# Reshaping a nanobody against Kelch-like protein 5

The target is Kelch-like protein 5 from an arthropod, possibly a single domain of it.

Target sequence: MSKRRDGVGVGVVNGCLYALGGNDSSASNPNFSRFDCVERYDPKTDTWTMVAPMSVPRSEVGVCVLGDRLMAVGGYDGQQCLTLVEAYDPHLNEWEPVAPLKTGRAGLCVAVVKNLTQ

Starting nanobody, numbered sequentially along the chain: QVQLQESGGGLVQAGGSLRLSCAASAALSDFDVVGWYRQAPGKERAAAAAASLSGRTAAADSVKGRFTISRDNAKNTVYLQMNSLKPEDTAVYYCAAFDLSGGPKVYWGQGTQVTVSS

A model of the two together, with the target as the first chain:
């Protein structure tokens, strides 16, 4: 049986791990099996907390940190590679859209990751 | 029961390098995220670096550019390459593996001491 939350994004902010989106590879319809959820792991308390979700479900989302904000960059929604970029503020527990990518296309979103790192 | 065992810690001079290894008793593909955590004297355990199954990585700002997490699925081993070490990197380093399916679950190693002398 395939693992759930395939292609989850990861980020580290203020000592906590964030897990973003992903895909339930066991879902009967793979085009509609992506998650918008974001979970925070606090090693101090050994707890996972569901925080504010992203605006759309996506897998293979790029993650980086700018200041104290967690950036969710592109990804794959089951039909296309996204240009959407959102920023999460841990103090407000809110996402806001920011300037999108020029290109959201990648072979199954692997190429989107390569474009971001070039 | 999943077991994680760290190795490669020790005493190193500031500016030096160490490579930590974490051997897993289960396939790394059974975990959605693997990572390294550290607990400095008198401090709380905090995330240092993490990697997803697809190879995406994250690092805390304090180690970004100096620490690189990697994985070797054939050997079921997670690595942490630590370069340009500073005295403030002195800590017990713990390997962790995360299963996000169902209820989230974390598996911890026993820890390995890294001491950076000035």

Every structure and outcome described here comes from computation, and none has been measured.

## The CDR loops and target Val10 and Glu60

The first design is D30M+D32N+A50P+S101T. In the starting nanobody, Asp30 of CDR1 has no settled partner, while Asp32 grazes target Arg4, Arg5 and Val8. Ala50 of CDR2 lies near target Val10 and Leu17, and Ser101 of CDR3 near target Arg4. By prediction, this nanobody should bind far less avidly, so the starting sequence remains the working design. No reliable binding arrangement emerges. Proline may distort the strand leading into CDR2, but any of the substitutions could contribute.

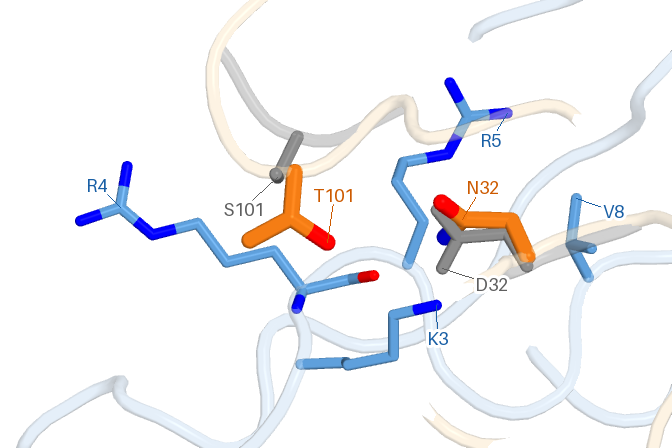
S101T and D32N laid onto the starting complex near target Arg4, Arg5 and Val8, with old side chains gray, new ones orange and target residues blue. The close-ups each come from a single predicted structure, whose polar contacts are dashed; some don't hold up in repeat predictions, and the text doesn't count them.

Next comes D32V+R56Y+T57L+S101A. Arg56 of CDR2 lies against target Glu60, forming a salt bridge to its side chain and a hydrogen bond to its backbone. Thr57 skims target Val10, and the binder's Asp32 and Ser101 make only light contact. In this binder, the combination is predicted to reduce binding sharply, leaving the complex uncertain. Losing the charge pair is a plausible part of the cost.

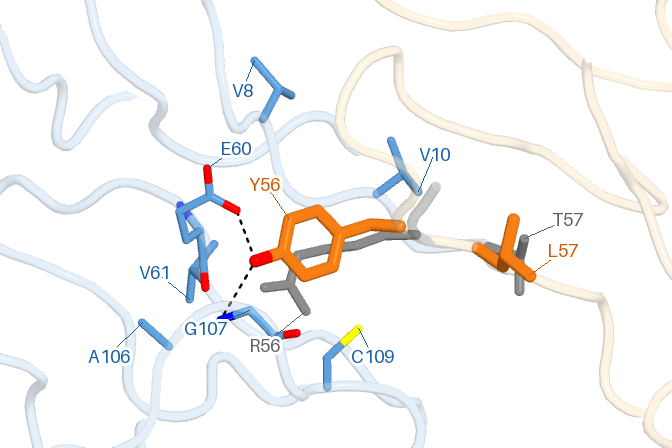
R56Y and T57L with target Val10, Glu60 and Val61.

S54A removes a CDR2 hydroxyl from a residue that just reaches target Gly7 and Glu60. I'd call it neutral for predicted binding, and it is not kept. Ala54 has no lasting contact, and binder Ser52 eases away from target Val8, which suggests that neither contact matters much.

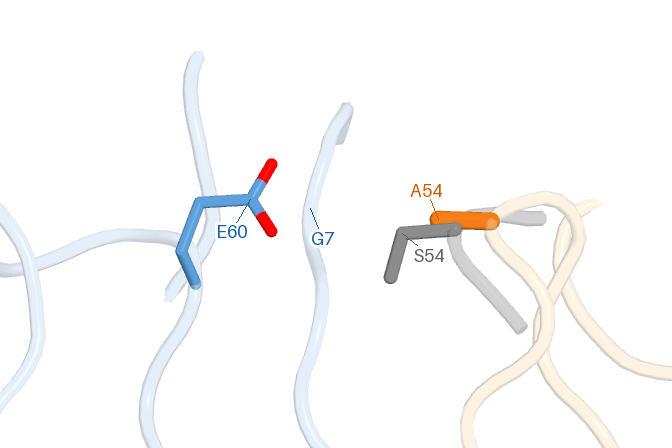
S54A beside target Gly7 and Glu60.

A50W puts a large indole where the binder's methyl group brushes target Val10 and Leu17. Versus the working design, it is predicted to bind far worse, and Ala50 stays. The nanobody can no longer be placed with confidence. These target neighbours are hydrophobic, but there is probably too little room beside them for tryptophan.

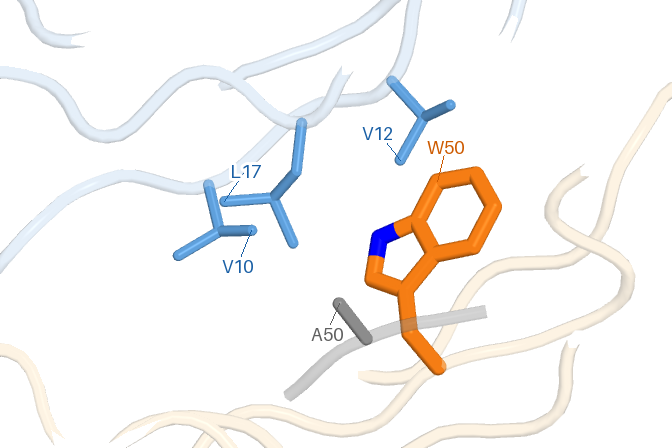
A50W with target Val10, Val12 and Leu17.

R56I changes only the arginine that pairs with target Glu60. The computed effect is reduced target engagement, so Arg56 is retained. Ile56 still rests against target Glu60, and binder Val106 gains contact with target Trp48, but the salt bridge and hydrogen bond are gone. Nonpolar contact apparently cannot replace those polar interactions.

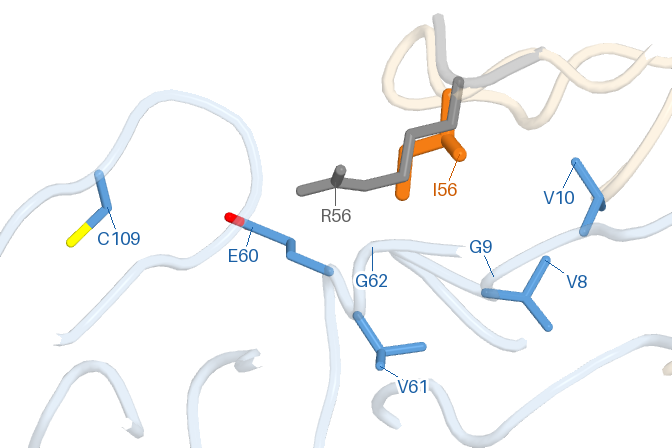
R56I near target Val8, Glu60 and Val61.

## CDR1, CDR3 and the surface around target Trp48

F31W enlarges a CDR1 aromatic residue that has no consistent target contact. With it, the modelled association seems to hold, and the working design keeps Phe31. Trp31 finds no partner either, so the larger ring probably adds nothing to the interface.

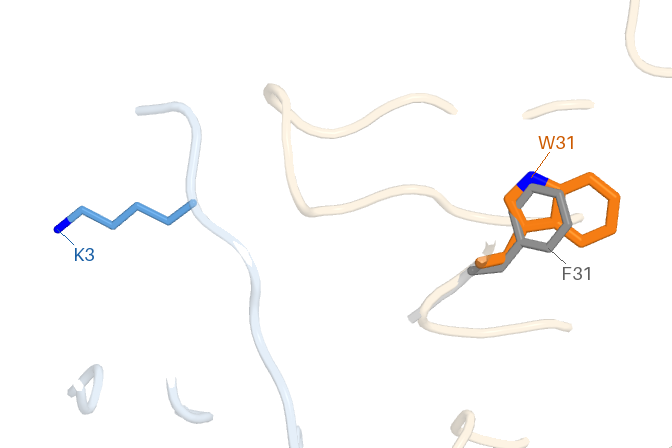
F31W with target Lys3.

F31L+D32E+S52R+P104K alters all three loops. Alongside the CDR1 substitutions, it replaces Ser52, which sits against target Val8, and Pro104, which rests on target Trp48. This design is expected to bind far less avidly and is dropped. It yields no dependable complex. Long, charged side chains may suit those nonpolar contacts poorly, although their effects cannot be separated here.

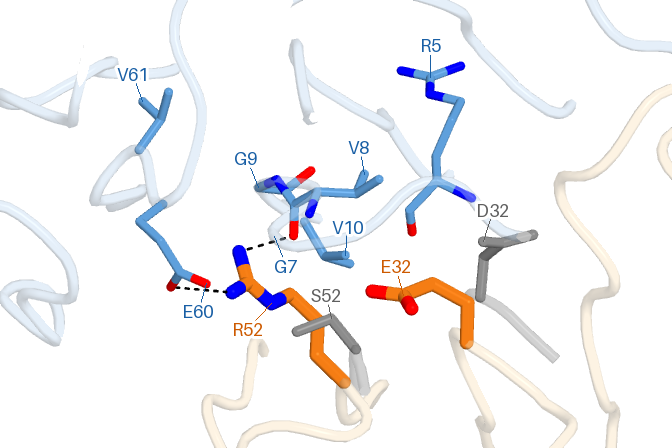
S52R and D32E near target Arg5, Val8 and Glu60.

F98L trims a CDR3 ring that contacts target Leu17, Tyr41 and Trp48. In this binder, the substitution greatly boosts predicted binding, and it enters the working design. Of those partners, Leu98 keeps only Trp48. Binder Val106 now also meets target Trp48, while binder Ser52 loosens from target Val8. The contacts alone do not explain so large a gain. One possibility is that a smaller, branched side chain lets CDR3 settle more comfortably against the target's aromatic rings.

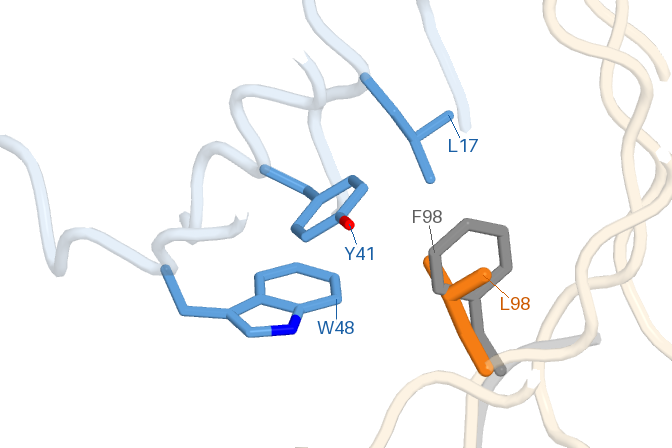
F98L among target Leu17, Tyr41 and Trp48.

The next design adds D32E+S52A+A58G+L100I. In the working design, Ala58 lies against target Val10 and Gly11, and Leu100 against target Arg5 and Trp48. Binder Asp32 and Ser52 make glancing contacts around target Val8. I'd call this set a heavy loser for predicted binding, and it is discarded. Gly58 scarcely reaches the target, and Ile100 keeps target Trp48 but loses Arg5. A new hydrogen bond from binder Ser101 to the backbone of target Lys3 apparently cannot offset the thinner packing.

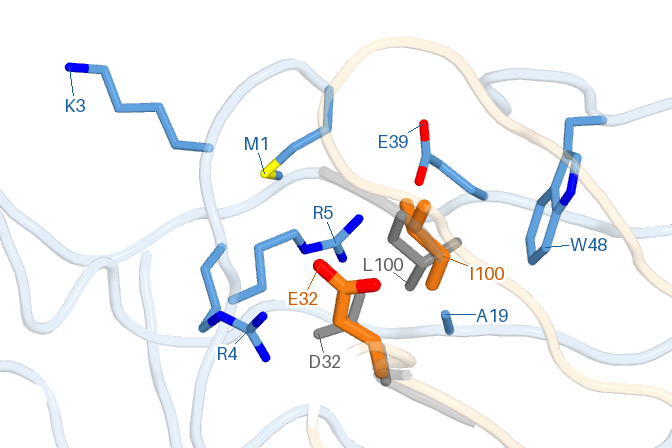
L100I and D32E with target Lys3, Arg4, Arg5 and Trp48.

## CDR2 and the target's N-terminal segment

S29G+A50K+T57Q+S101G replaces Ser29, which has a backbone hydrogen bond with target Arg4. It also changes Ala50 and Thr57, both close to target Val10, and Ser101, now skimming target Ser2 and Lys3. Versus the working design, it is computed to bind far worse and is set aside. No trustworthy arrangement is found. Lysine at position 50 may crowd the site as tryptophan seems to, with the added cost of burying a charge.

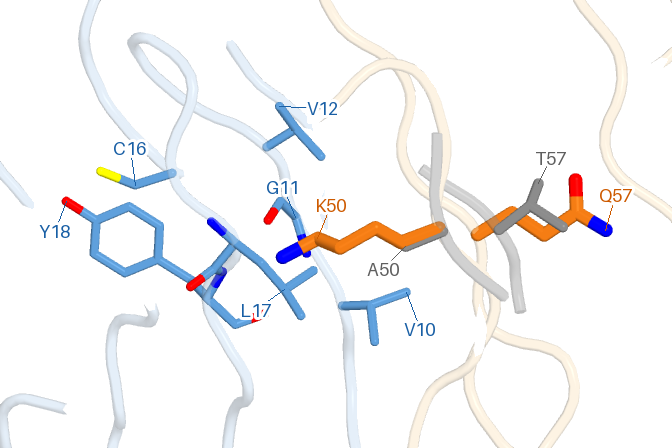
A50K and T57Q laid onto the working design's complex near target Val10, Val12 and Leu17.

D30S+R56D+L98F+K105E reverses the charge facing target Glu60 and restores phenylalanine beside target Trp48. Binder Asp30 only grazes target Arg4, and binder Lys105 has no regular partner. Predicted target engagement falls steeply, so none of this is carried forward. The complex is unresolved, but the single substitutions suggest two causes: position 98 prefers leucine, and position 56 benefits from a salt bridge that aspartate would turn into repulsion.

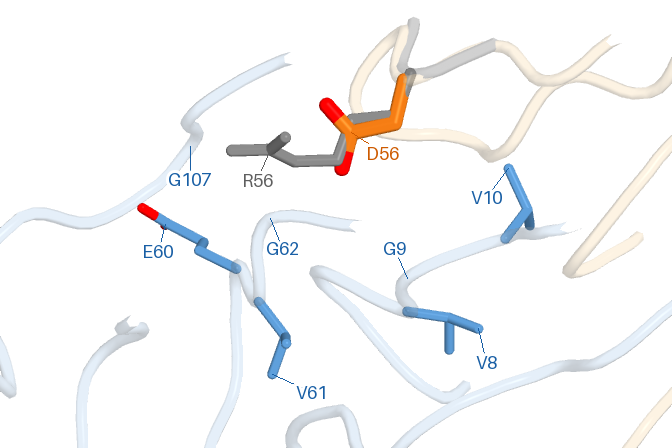
R56D with target Glu60, Val61 and Gly107.

D32R+S54N+A59G+L100F changes three lightly engaged binder residues: Asp32 near target Arg4 and Arg5, Ser54 near target Gly7, and Ala59 near target Val12. It also replaces the leucine spanning target Arg5 and Trp48. The modelled association seems to deteriorate badly, and the working design stands. Yet Arg32 gains a salt bridge to target Asp6, and Asn54 contacts target Gly7 and hydrogen bonds to target Glu60. Phe100 loses target Arg5, and Gly59 may loosen the backbone. Either could outweigh the attractive new polar contacts.

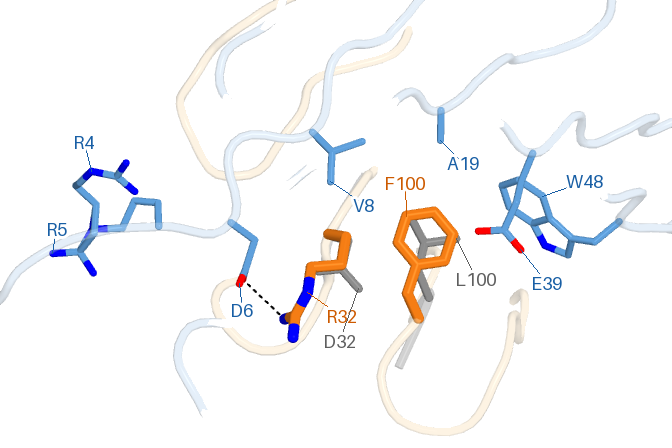
L100F and D32R near target Arg5, Asp6 and Trp48.

D30F+D32Y+S52N+A59F brings larger side chains to positions that only brush target Arg4, Arg5, Val8, Val10 and Val12. This nanobody should, by computation, bind far less avidly, and it is not adopted. Tyr32 leans on target Arg5 and Val8, and Asn52 hydrogen bonds to the latter's backbone, while the phenylalanines find little to touch. Binder Arg56 reaches target Gly107, but binder Val33 loses target Val10 and binder Val106 loses target Trp48. Added bulk at the rim may be shifting the nanobody off its central hydrophobic contacts.

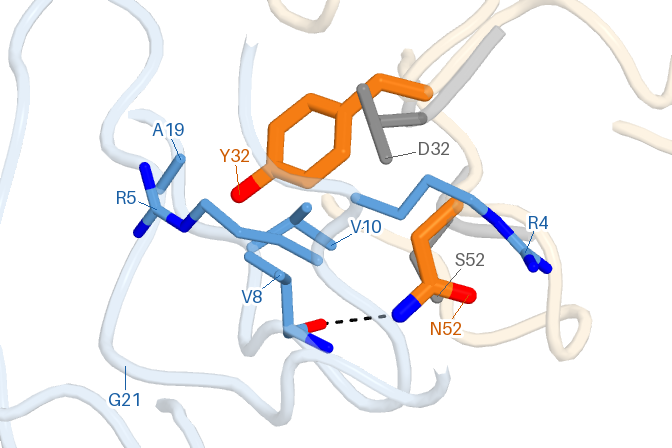
D32Y and S52N with target Arg5, Val8 and Val10.

D30S alone removes the negative charge lying loosely beside target Arg4. In this binder, it does not appreciably alter predicted binding, and Asp30 stays. Ser30 forms a backbone hydrogen bond with target Arg4. The acidic side chain therefore looks dispensable, and D30S is unlikely to explain the earlier result for D30S+R56D+L98F+K105E.

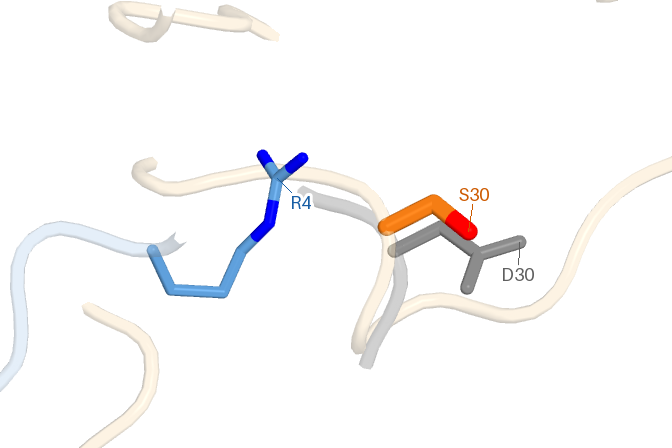
D30S beside target Arg4.

S52M lengthens a small CDR2 residue in faint contact with target Val8 and Val10. On the prediction, I'd call it a loser by a wide margin, so Ser52 remains. The nanobody has no well-defined placement. Methionine would suit valines chemically, which makes lack of space a likelier cause, and crowding could also apply to the earlier arginine and asparagine here.

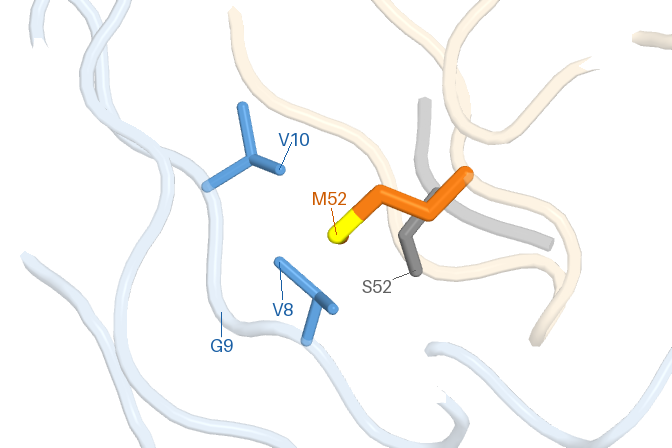
S52M near target Val8, Gly9 and Val10.

D30N+R56D+L98F+K105E again replaces the binder's partners for target Glu60 and Trp48, along with the unengaged Lys105, but now puts asparagine near target Arg4. Versus the working design, it is predicted to bind far worse and is rejected. Again no reliable complex forms in the model. The repeated result points toward the shared substitutions, most plausibly those at positions 56 and 98.

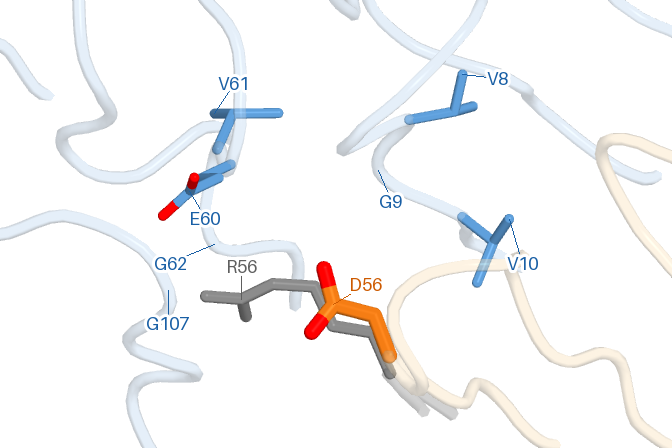
R56D with target Val10, Glu60 and Gly62.

## The target's strand surface and its charged rim

V33F+L53R+K105E+V106A redistributes both bulk and charge. Val33 of CDR1 sits on target Val10 and Leu17, and Val106 of CDR3 on target Tyr41 and Trp48. Leu53 of CDR2 just reaches target Arg4, while binder Lys105 is free. Computed target engagement improves, and all four substitutions join the working design.

Phe33 keeps the valine's partners and extends to target Ala19 and Trp48. Arg53 lies along target Arg4, despite their like charges, and hydrogen bonds to the backbone of target Arg5. Glu105 also sits near a like charge, target Asp46. Ala106 retains only slight contact, and binder Pro104 leaves target Trp48. Elsewhere, the binder's Ala50 closes on target Leu17, its Leu98 meets target Tyr41, and its Arg56 hydrogen bonds to the backbone of target Val61. Fuller coverage of the hydrophobic strands by Phe33 is an appealing explanation, but no design isolates it, and some of its companions could be neutral or costly.

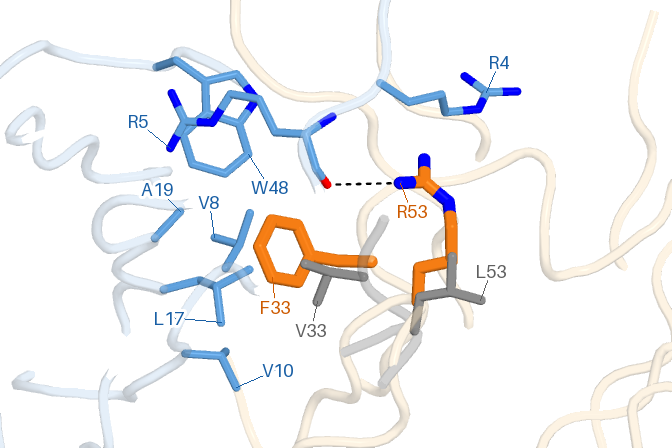
V33F and L53R with target Arg4, Arg5, Val10, Leu17, Ala19 and Trp48.

D30L+L98F+L100I+S101D acts on this rearranged interface. Asp30 now has a backbone hydrogen bond with target Arg4, Leu98 contacts target Tyr41 and Trp48, and Leu100 spans target Arg5 and Trp48. Ser101 touches target Trp48 and hydrogen bonds to target Glu39. With these substitutions, the predicted association seems to deteriorate greatly, and they are not kept.

Leu30 loses the bond to target Arg4, Ile100 loses target Arg5, and Asp101 no longer bonds to target Glu39, which probably repels it. Binder Asp99 also loses its backbone hydrogen bond with target Trp48. There are gains: Phe98 reaches target Leu17, binder Arg53 pairs with target Asp6, and binder Trp108 hydrogen bonds to target Tyr41. They apparently fail to compensate for a poorer CDR3 fit.

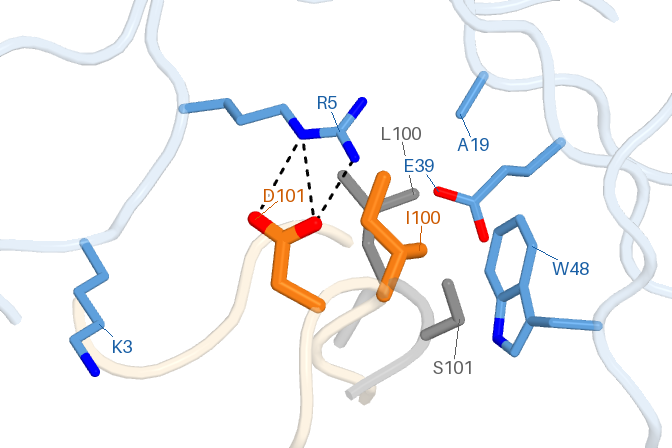
L100I and S101D near target Arg5, Glu39 and Trp48.

## The whole interface

The best design overall carries V33F+L53R+F98L+K105E+V106A. Its interface is modelled with confidence, and it is predicted to bind far better than the starting nanobody.

Final sequence: QVQLQESGGGLVQAGGSLRLSCAASAALSDFDFVGWYRQAPGKERAAAAAASRSGRTAAADSVKGRFTISRDNAKNTVYLQMNSLKPEDTAVYYCAALDLSGGPEAYWGQGTQVTVSS

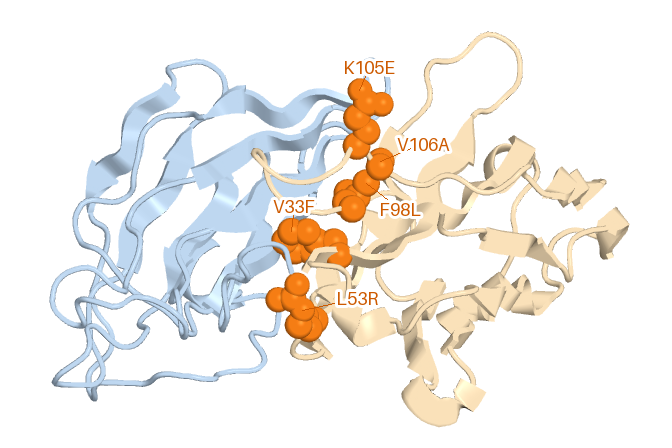
The final complex, with the target pale blue, the binder pale orange and side chains that differ from the start as orange spheres.

The predictions favor a binder that covers target Val10, Leu17, Tyr41 and Trp48 with hydrophobic side chains of well-matched size. The clearest evidence is for leucine over phenylalanine at binder position 98. Phe33 and Leu100 also suit this surface, though their support comes only from combined substitutions. The binder's framework residues Tyr37, Glu44, Arg45, Ala47 and Trp108, together with Ala58 of CDR2, extend the contact area, but the framework positions remain untested.

Around that surface, the predictions favor arginine at binder position 56 to pair with target Glu60. The best model also has a small hydrogen-bonding residue, Ser101, facing target Glu39, and backbone hydrogen bonds involving target Arg4 and Arg5. Binder positions 30, 31 and 54 tolerate the single substitutions tried, without gain.

The predictions argue against bulk at binder positions 50 and 52 and against removing the positive charge at 56. More tentatively, they disfavor an acid at 101 and changes to Asp32, which appear only in combinations that fare poorly. Extra contacts alone are an unreliable guide on this target, since several designs gain hydrogen bonds or salt bridges while their predicted binding falls.